# Editing an antibody Fv against ribosomal protein bL21

The target is large ribosomal subunit protein bL21 from Eubacteriales.

Target sequence: MYAVLKTGGKQYRVQEGDVIYVEKLDAEVDSTVELEEVLAVGTDAGIKVGAPVVAGAKVVAKVAAQGKAKKVIVFKYKAKKDYRRKNGHRQPYTKLVIEKIEA

Starting Fv, numbered sequentially along its heavy (H:) and light (L:) chains: VH: EVQLVQSGAEVKKPGSSVKVSCKASGGTSKAYILSWVRQAPGQGLEWMGVILHKVGFTNYAQKFQGRVTITADESTSTAYMELSSLRSEDTAVYYCARAESGTSYFQYWGQGTLVTVSS VL: NFMLTQPHSVSESPGKTVTISCTRSSGSIGSAYVQWYQQRPGSAPTTVIYENNKRPSGVPDRFSGSIDSSSNSASLTISGLKTEDEADYYCQSGSNTVIMFVFGGGTKLTVL

Backbone model:
Amino acid sequence: MYAVLKTGGKQYRVQEGDVIYVEKLDAEVDSTVELEEVLAVGTDAGIKVGAPVVAGAKVVAKVAAQGKAKKVIVFKYKAKKDYRRKNGHRQPYTKLVIEKIEA
Amino acid sequence: EVQLVQSGAEVKKPGSSVKVSCKASGGTSKAYILSWVRQAPGQGLEWMGVILHKVGFTNYAQKFQGRVTITADESTSTAYMELSSLRSEDTAVYYCARAESGTSYFQYWGQGTLVTVSS
Amino acid sequence: NFMLTQPHSVSESPGKTVTISCTRSSGSIGSAYVQWYQQRPGSAPTTVIYENNKRPSGVPDRFSGSIDSSSNSASLTISGLKTEDEADYYCQSGSNTVIMFVFGGGTKLTVL
């Protein structure tokens, strides 16, 4: 069983036990979150496709960490105006461990 | 009943691109899976990729990754497959095939589109 | 990332029974449903078996499908062969982990 979930404007194909890095969620480390924006669920019986979400489907995940992405150094001229803003700014993320796909 | 009608045959030069259309009619706007499958002359069926209707999620066979793009236009009920950097071995009949949400098989097939790549 | 292997051709006389095999190279054959498609010359494929052993409406009951986990294979069996059964036959399976589909290499059935 797998699911396609959407969070933070991005889509992720997940199975139970997968580790994914998503846009920061407001949740404590070691807590459990439920992701309800499930776009598809695949089983041996076929693929259920949402319009846009699969009704009653959710992905249960454990928050493994809260962090910030590595500092990105942009050395092309198009980023020169914004380079100062990026020097101390790293994108926050949430590390999730997928525990259960409920469909 | 769902019917899938594809665009007409095309003759292309190596290195160019082709874009084949697949228009659905007669069905509801239910969620479904649409795949593109090709068949070279005298050869078997080869899966190229899939798009999930309304969701827009795509996945491509590794062989075509980087050369194929599958898109859909919901307003016209039309899906598209674009294959770039064409070679002579891309000469084939290209089918669109549709599976309804929650099923495991392609119930509806387009009539096929012959793409010939020749110099 | 797996292959489905079919015999290149099979032949049999009208009224007899033929079985076409479909062997999966890796992972269990039972991990995803197997479909069978018939393709006549110049035509798009049509489904004769879905979900291992089910027939769409309009497909005669002389078409049957089965799974054998010990040989990691699926089979299409056609009994009471008719000349109209002469066609190419493809098995197809997928994955229970990613959205992908695999077709077998195809089997040409000749009815002598």

All structures and binding outcomes here come from computed models of the complex, not from measurements.

## 1. Variant L:T97M

L:T97 in CDR-L3 rests against target Q15, and its backbone hydrogen-bonds to target R13. Changing it to methionine is predicted to be neutral, so the starting design stays. Methionine keeps both contacts, probably because the backbone bond asks little of the side chain.

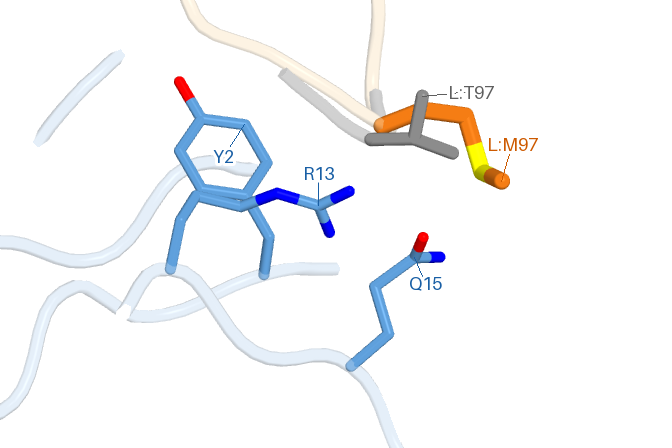
L:T97M beside target Y2, R13 and Q15, with the old side chain gray, the new one orange and the target's residues blue. Here and below, any dashes link polar atoms that lie close in one sampled model; the text follows the consensus of the predictions, so the two can differ.

## 2. Variant L:G30P

This edit puts proline in place of L:G30, a CDR-L1 residue with no consistent target contact. Computed binding is about the same, and glycine is retained. Proline makes no lasting contact either, suggesting that the loop tolerates stiffening here without profiting from it.

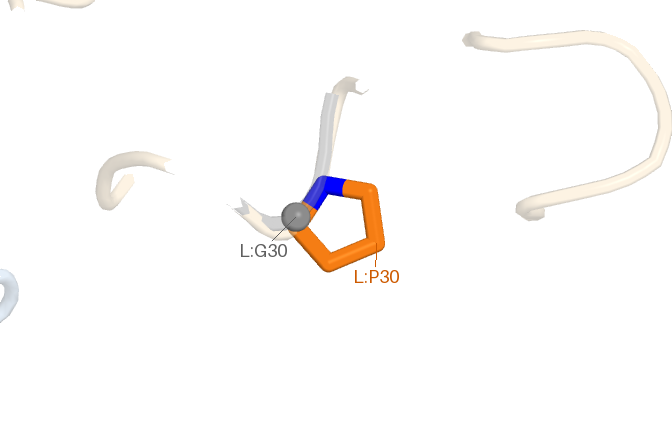
L:G30P, with no target residue near enough to draw.

## 3. Variant H:Y32L with L:S95M

H:Y32 in CDR-H1, which grazes target V49, becomes leucine, while L:S95 in CDR-L3, which grazes target Y2, becomes methionine. Predicted binding is far weaker, and both edits are dropped. The Fv can no longer be placed reliably on the target. Such faint original contacts do not explain the loss, though either residue might support its loop's shape.

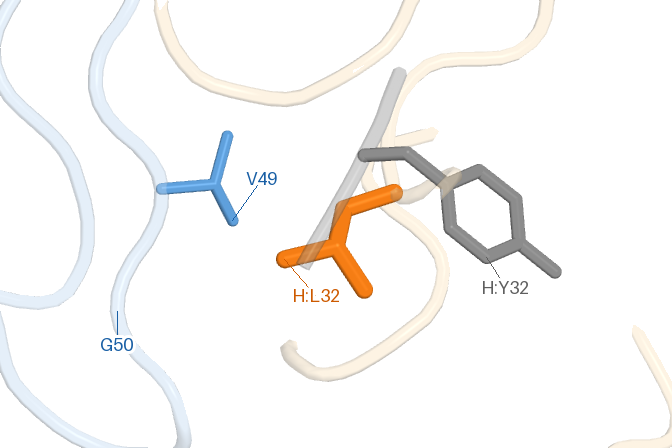
H:Y32L with target V49 and G50.

## 4. Variant H:I33R

H:I33 in CDR-H1 lies against target I47 and V49. With arginine there, the variant underperforms badly in silico and is discarded. No dependable binding arrangement emerges, plausibly because a long, charged side chain is a poor partner for two hydrophobic ones.

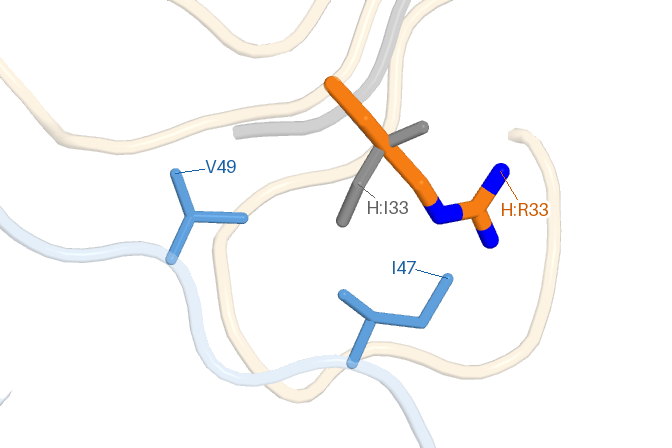
H:I33R with target I47 and V49.

## 5. Variant H:S104L with L:Y33L

Leucine replaces both H:S104 in CDR-H3, which only brushes target A45 and G46, and L:Y33 in CDR-L1, which leans on target D44 and A45. Predicted binding is stronger, making this the best design so far.

H:L104 covers target A45, G46 and I47, while L:L33 retains the contact with target A45 and forms a backbone-to-backbone hydrogen bond with target D44. H:T103 gains a similar bond with target I47, although L:V98 loses its packing against target R13. A closer fit along this stretch of target may explain the gain, but neither edit can be credited alone.

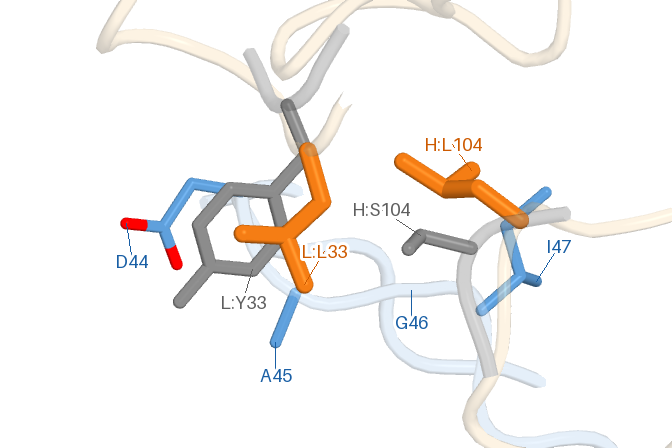
H:S104L and L:Y33L with target D44, A45, G46 and I47.

## 6. Variant L:F101I

L:F101 in CDR-L3 makes only glancing contact with target I47. Isoleucine here is predicted to be strongly deleterious, so phenylalanine stays. The modelled complex becomes uncertain. Perhaps the aromatic ring braces the surrounding loops in a way that a smaller, branched side chain cannot.

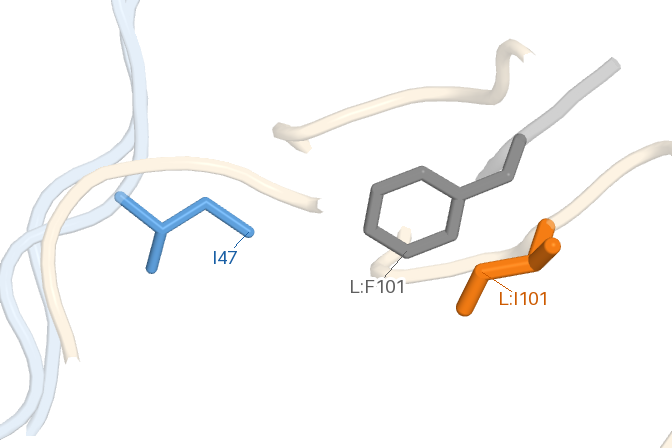
L:F101I with target I47.

## 7. Variant H:G102D with L:S31R

H:G102 in CDR-H3, whose backbone hydrogen-bonds to that of target I47, becomes aspartate. L:S31 in CDR-L1, just within reach of target D44, becomes arginine. Computed binding goes down, and the pair is set aside.

L:R31 forms a salt bridge with target D44, which L:N96 now also contacts. However, H:D102 has no stable contact, H:T103 loses its bond to target I47, and H:I33 and H:S101 stop packing against target V49. The new charge pair apparently cannot offset the disrupted backbone pairing.

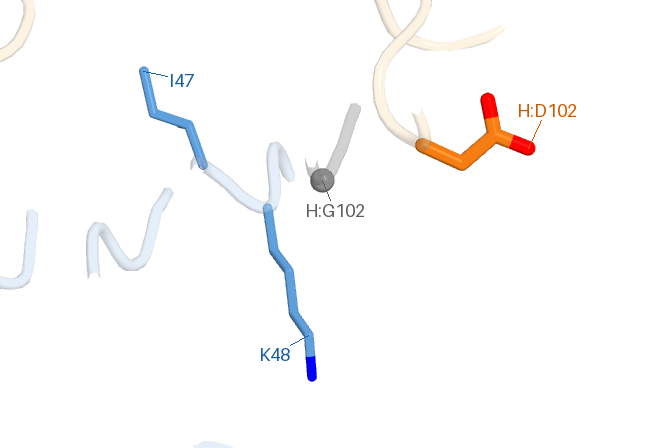
H:G102D with target I47 and K48.

## 8. Variant H:I33L with L:L33K

Leucine replaces H:I33, which contacts target I47 and V49, and lysine replaces L:L33, which bonds to the backbone of target D44 and touches target A45. The variant falls far short of the best design so far in silico, and neither edit is kept. With no trustworthy model of the complex, the cause could be altered branching at H:33, the new charge at L:33, or both.

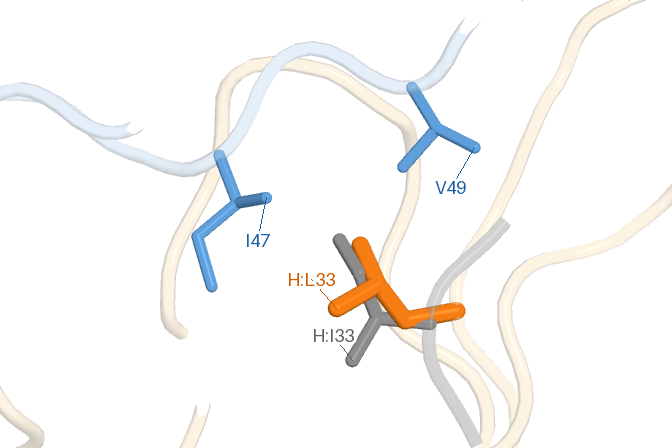
H:I33L with target I47 and V49.

## 9. Variant H:V55I

In the best design so far, H:V55 in CDR-H2 sits against target L39 and makes a backbone hydrogen bond to target Q11. Isoleucine leaves predicted binding essentially unchanged and is not adopted. It preserves both contacts and also reaches target V49, so the extra carbon seems to fit while adding little.

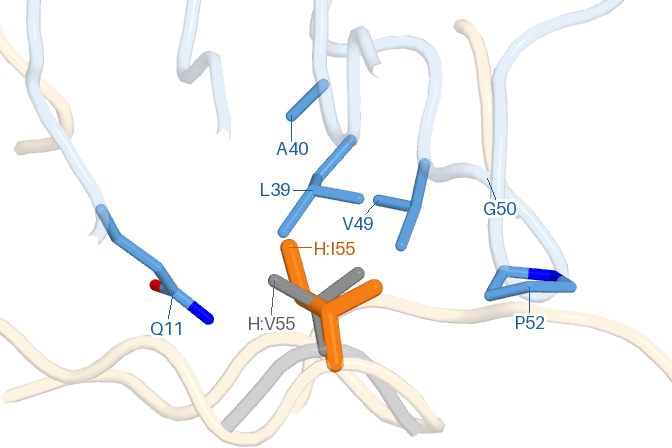
H:V55I with target Q11, L39, V49 and their neighbors.

## 10. Variant H:S101Y with H:G102Y

Two CDR-H3 residues become tyrosine: H:S101, which touches target V49 and hydrogen-bonds to its backbone, and H:G102, the backbone partner of target I47. Computed binding drops steeply, and the edits are rejected. The prediction settles on no clear placement, perhaps because two large rings crowd a loop that runs close to the target strand.

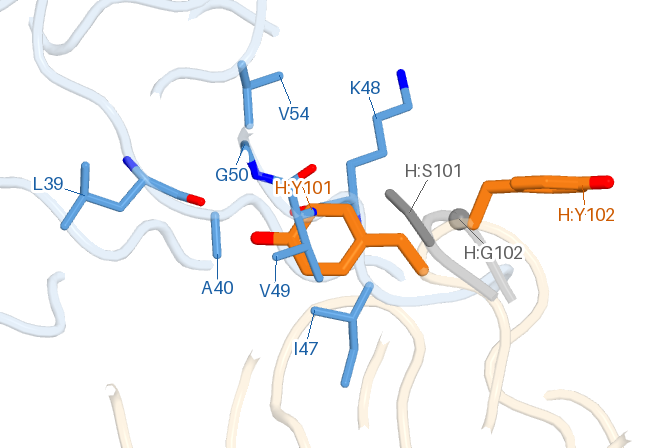
H:S101Y and H:G102Y laid onto the earlier design's pose, with target residues including I47, K48 and V49.

## 11. Variant H:L104N

H:L104 spans target A45, G46 and I47. Asparagine performs comparably in silico, so leucine remains. H:N104 touches target G46 and hydrogen-bonds to the backbone of target A45, while H:T103 loses its bond to target I47. The polar contact may compensate for what is lost, which suggests that this position need not be hydrophobic.

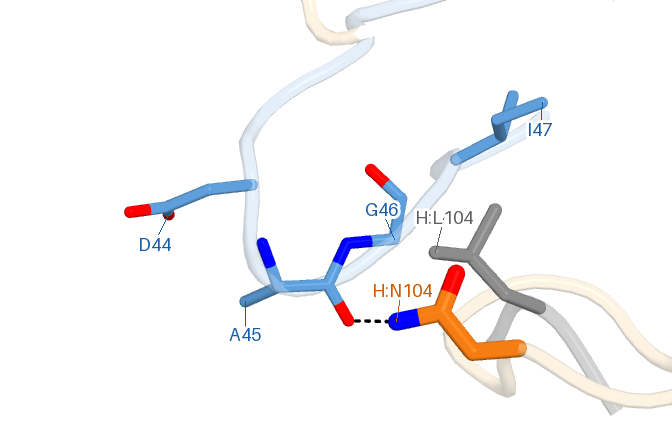
H:L104N with target D44, A45, G46 and I47.

## 12. Variant L:V98Q

L:V98 in CDR-L3 now only skims target Y2 and R13. With glutamine, computed binding goes up, and the edit joins the best design so far. L:Q98 makes a hydrogen bond to target Y2 through its backbone, so the side chain may help indirectly, by adjusting the loop or better suiting an exposed position.

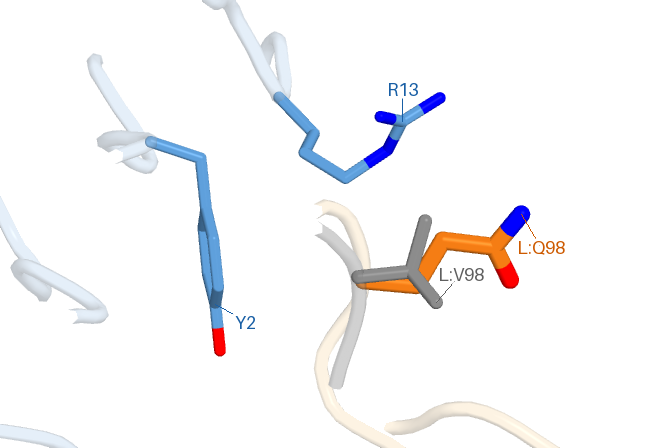
L:V98Q with target Y2 and R13.

## 13. Variant H:S101G with H:G102E

H:S101, hydrogen-bonded to target V49, becomes glycine, and H:G102, paired with target I47, becomes glutamate. The combination is predicted to be highly deleterious and is abandoned. It yields no reliable complex. Each variant replacing H:G102 has fared worse, consistent with a need for glycine's small size or flexibility, though each also carries a second edit.

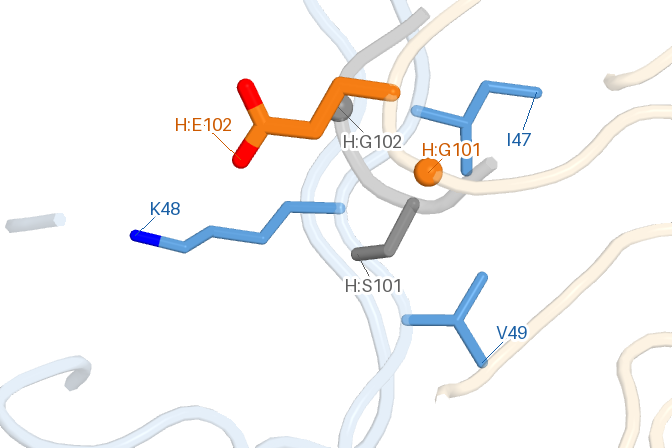
H:S101G and H:G102E with target I47, K48 and V49.

## 14. Variant L:I99P

L:I99 in CDR-L3 contacts target Y2 and I47. The proline variant outperforms the best design so far in silico and takes its place.

L:P99 keeps only the contact with target Y2, but H:L52 now reaches target I47 and H:V55 reaches target V49. Meanwhile, H:S101 loses its packing against target V49, and L:Q98 its bond to target Y2. Proline restricts the backbone and may steady CDR-L3 in a shape that lets CDR-H2 settle closer.

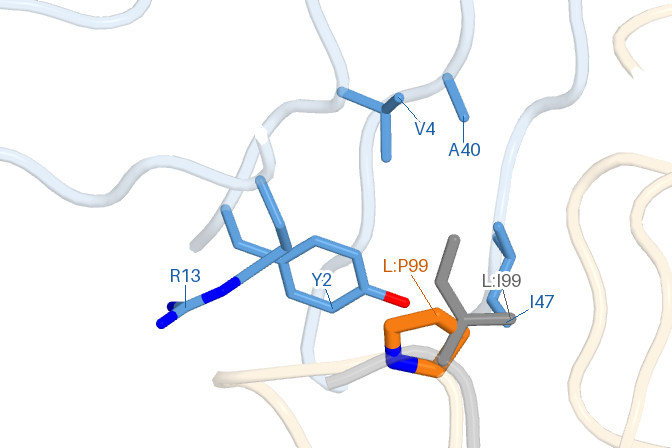
L:I99P with target Y2, V4, R13, A40 and I47.

## 15. Variant H:L104V with L:Q98G

Valine replaces H:L104, which lies across target A45, G46 and I47, and glycine replaces L:Q98, which lightly touches target Y2 and R13. Predicted binding is weaker, so neither edit carries forward.

H:V104 no longer reaches target I47, L:G98 remains marginal, and L:L33 gains packing against target D44. The shorter reach of valine or a looser CDR-L3 could be responsible.

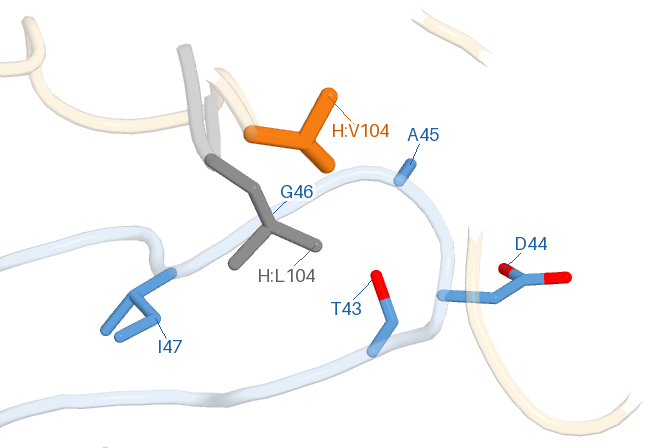
H:L104V with target T43 through I47.

## 16. Variant H:A31S with H:V55L

H:A31 in CDR-H1, resting on target V49, becomes serine. H:V55, which bonds to target Q11 and now contacts target L39, V49 and G50, becomes leucine. Computed binding goes down sharply, and the best design so far stands.

H:S31 keeps its contact and adds hydrogen bonds to the backbone of target V49 and G50. H:L55 loses only target G50, and H:L104 loses target I47. These shifts hardly explain so large a drop, but they show that added hydrogen bonds do not guarantee a better prediction.

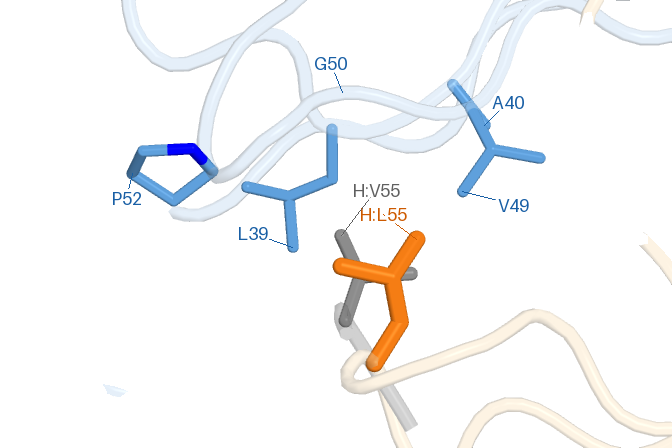
H:V55L with target L39, A40, V49, G50 and P52.

## The resulting design

The best design overall is variant 14, which carries H:S104L, L:Y33L, L:V98Q and L:I99P. Its predicted binding is far stronger than that of the starting Fv, and its interface is modelled with confidence.

Final sequence: VH: EVQLVQSGAEVKKPGSSVKVSCKASGGTSKAYILSWVRQAPGQGLEWMGVILHKVGFTNYAQKFQGRVTITADESTSTAYMELSSLRSEDTAVYYCARAESGTLYFQYWGQGTLVTVSS VL: NFMLTQPHSVSESPGKTVTISCTRSSGSIGSALVQWYQQRPGSAPTTVIYENNKRPSGVPDRFSGSIDSSSNSASLTISGLKTEDEADYYCQSGSNTQPMFVFGGGTKLTVL

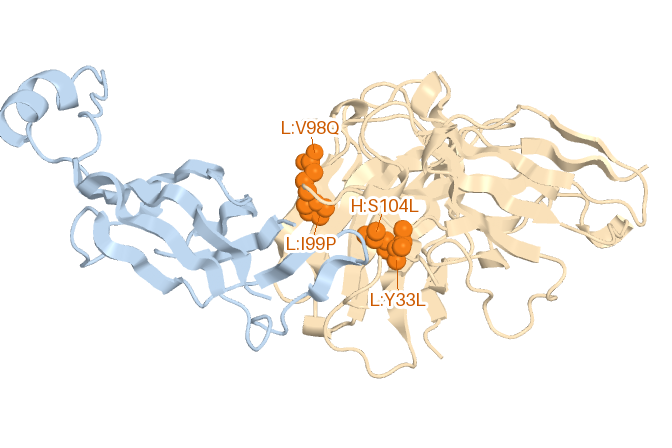
The whole final complex, with the target pale blue, the binder pale orange and side chains that differ from the start as orange spheres.

## What this target wants from a binder

The predictions favor backbone pairing with the target strand around I47 and V49, surrounded by hydrophobic packing. H:G102 and H:T103 pair with target I47, and H:S101 bonds to the backbone of target V49. Serine at H:101 and glycine at H:102 appear safest. Nonpolar H:A31, H:I33, H:L52, H:V55 and L:F101 cover the same two target residues. Valine or isoleucine serves at H:55, and leucine or asparagine at H:104.

On the light chain, the models favor L:L33 beside target D44 and A45, at least as introduced with H:L104. Near target Y2, they prefer glutamine at L:98 and proline at L:99, while L:N96 and L:T97 use their backbones to hold target M1 and R13.

The predictions argue against arginine at H:33 and isoleucine at L:101. Less directly, since the evidence comes from paired edits, they also discourage bulky or acidic residues at H:102 and the seemingly mild combination of H:A31S with H:V55L. An added salt bridge or hydrogen bond is not expected to help if the central pairing and packing suffer.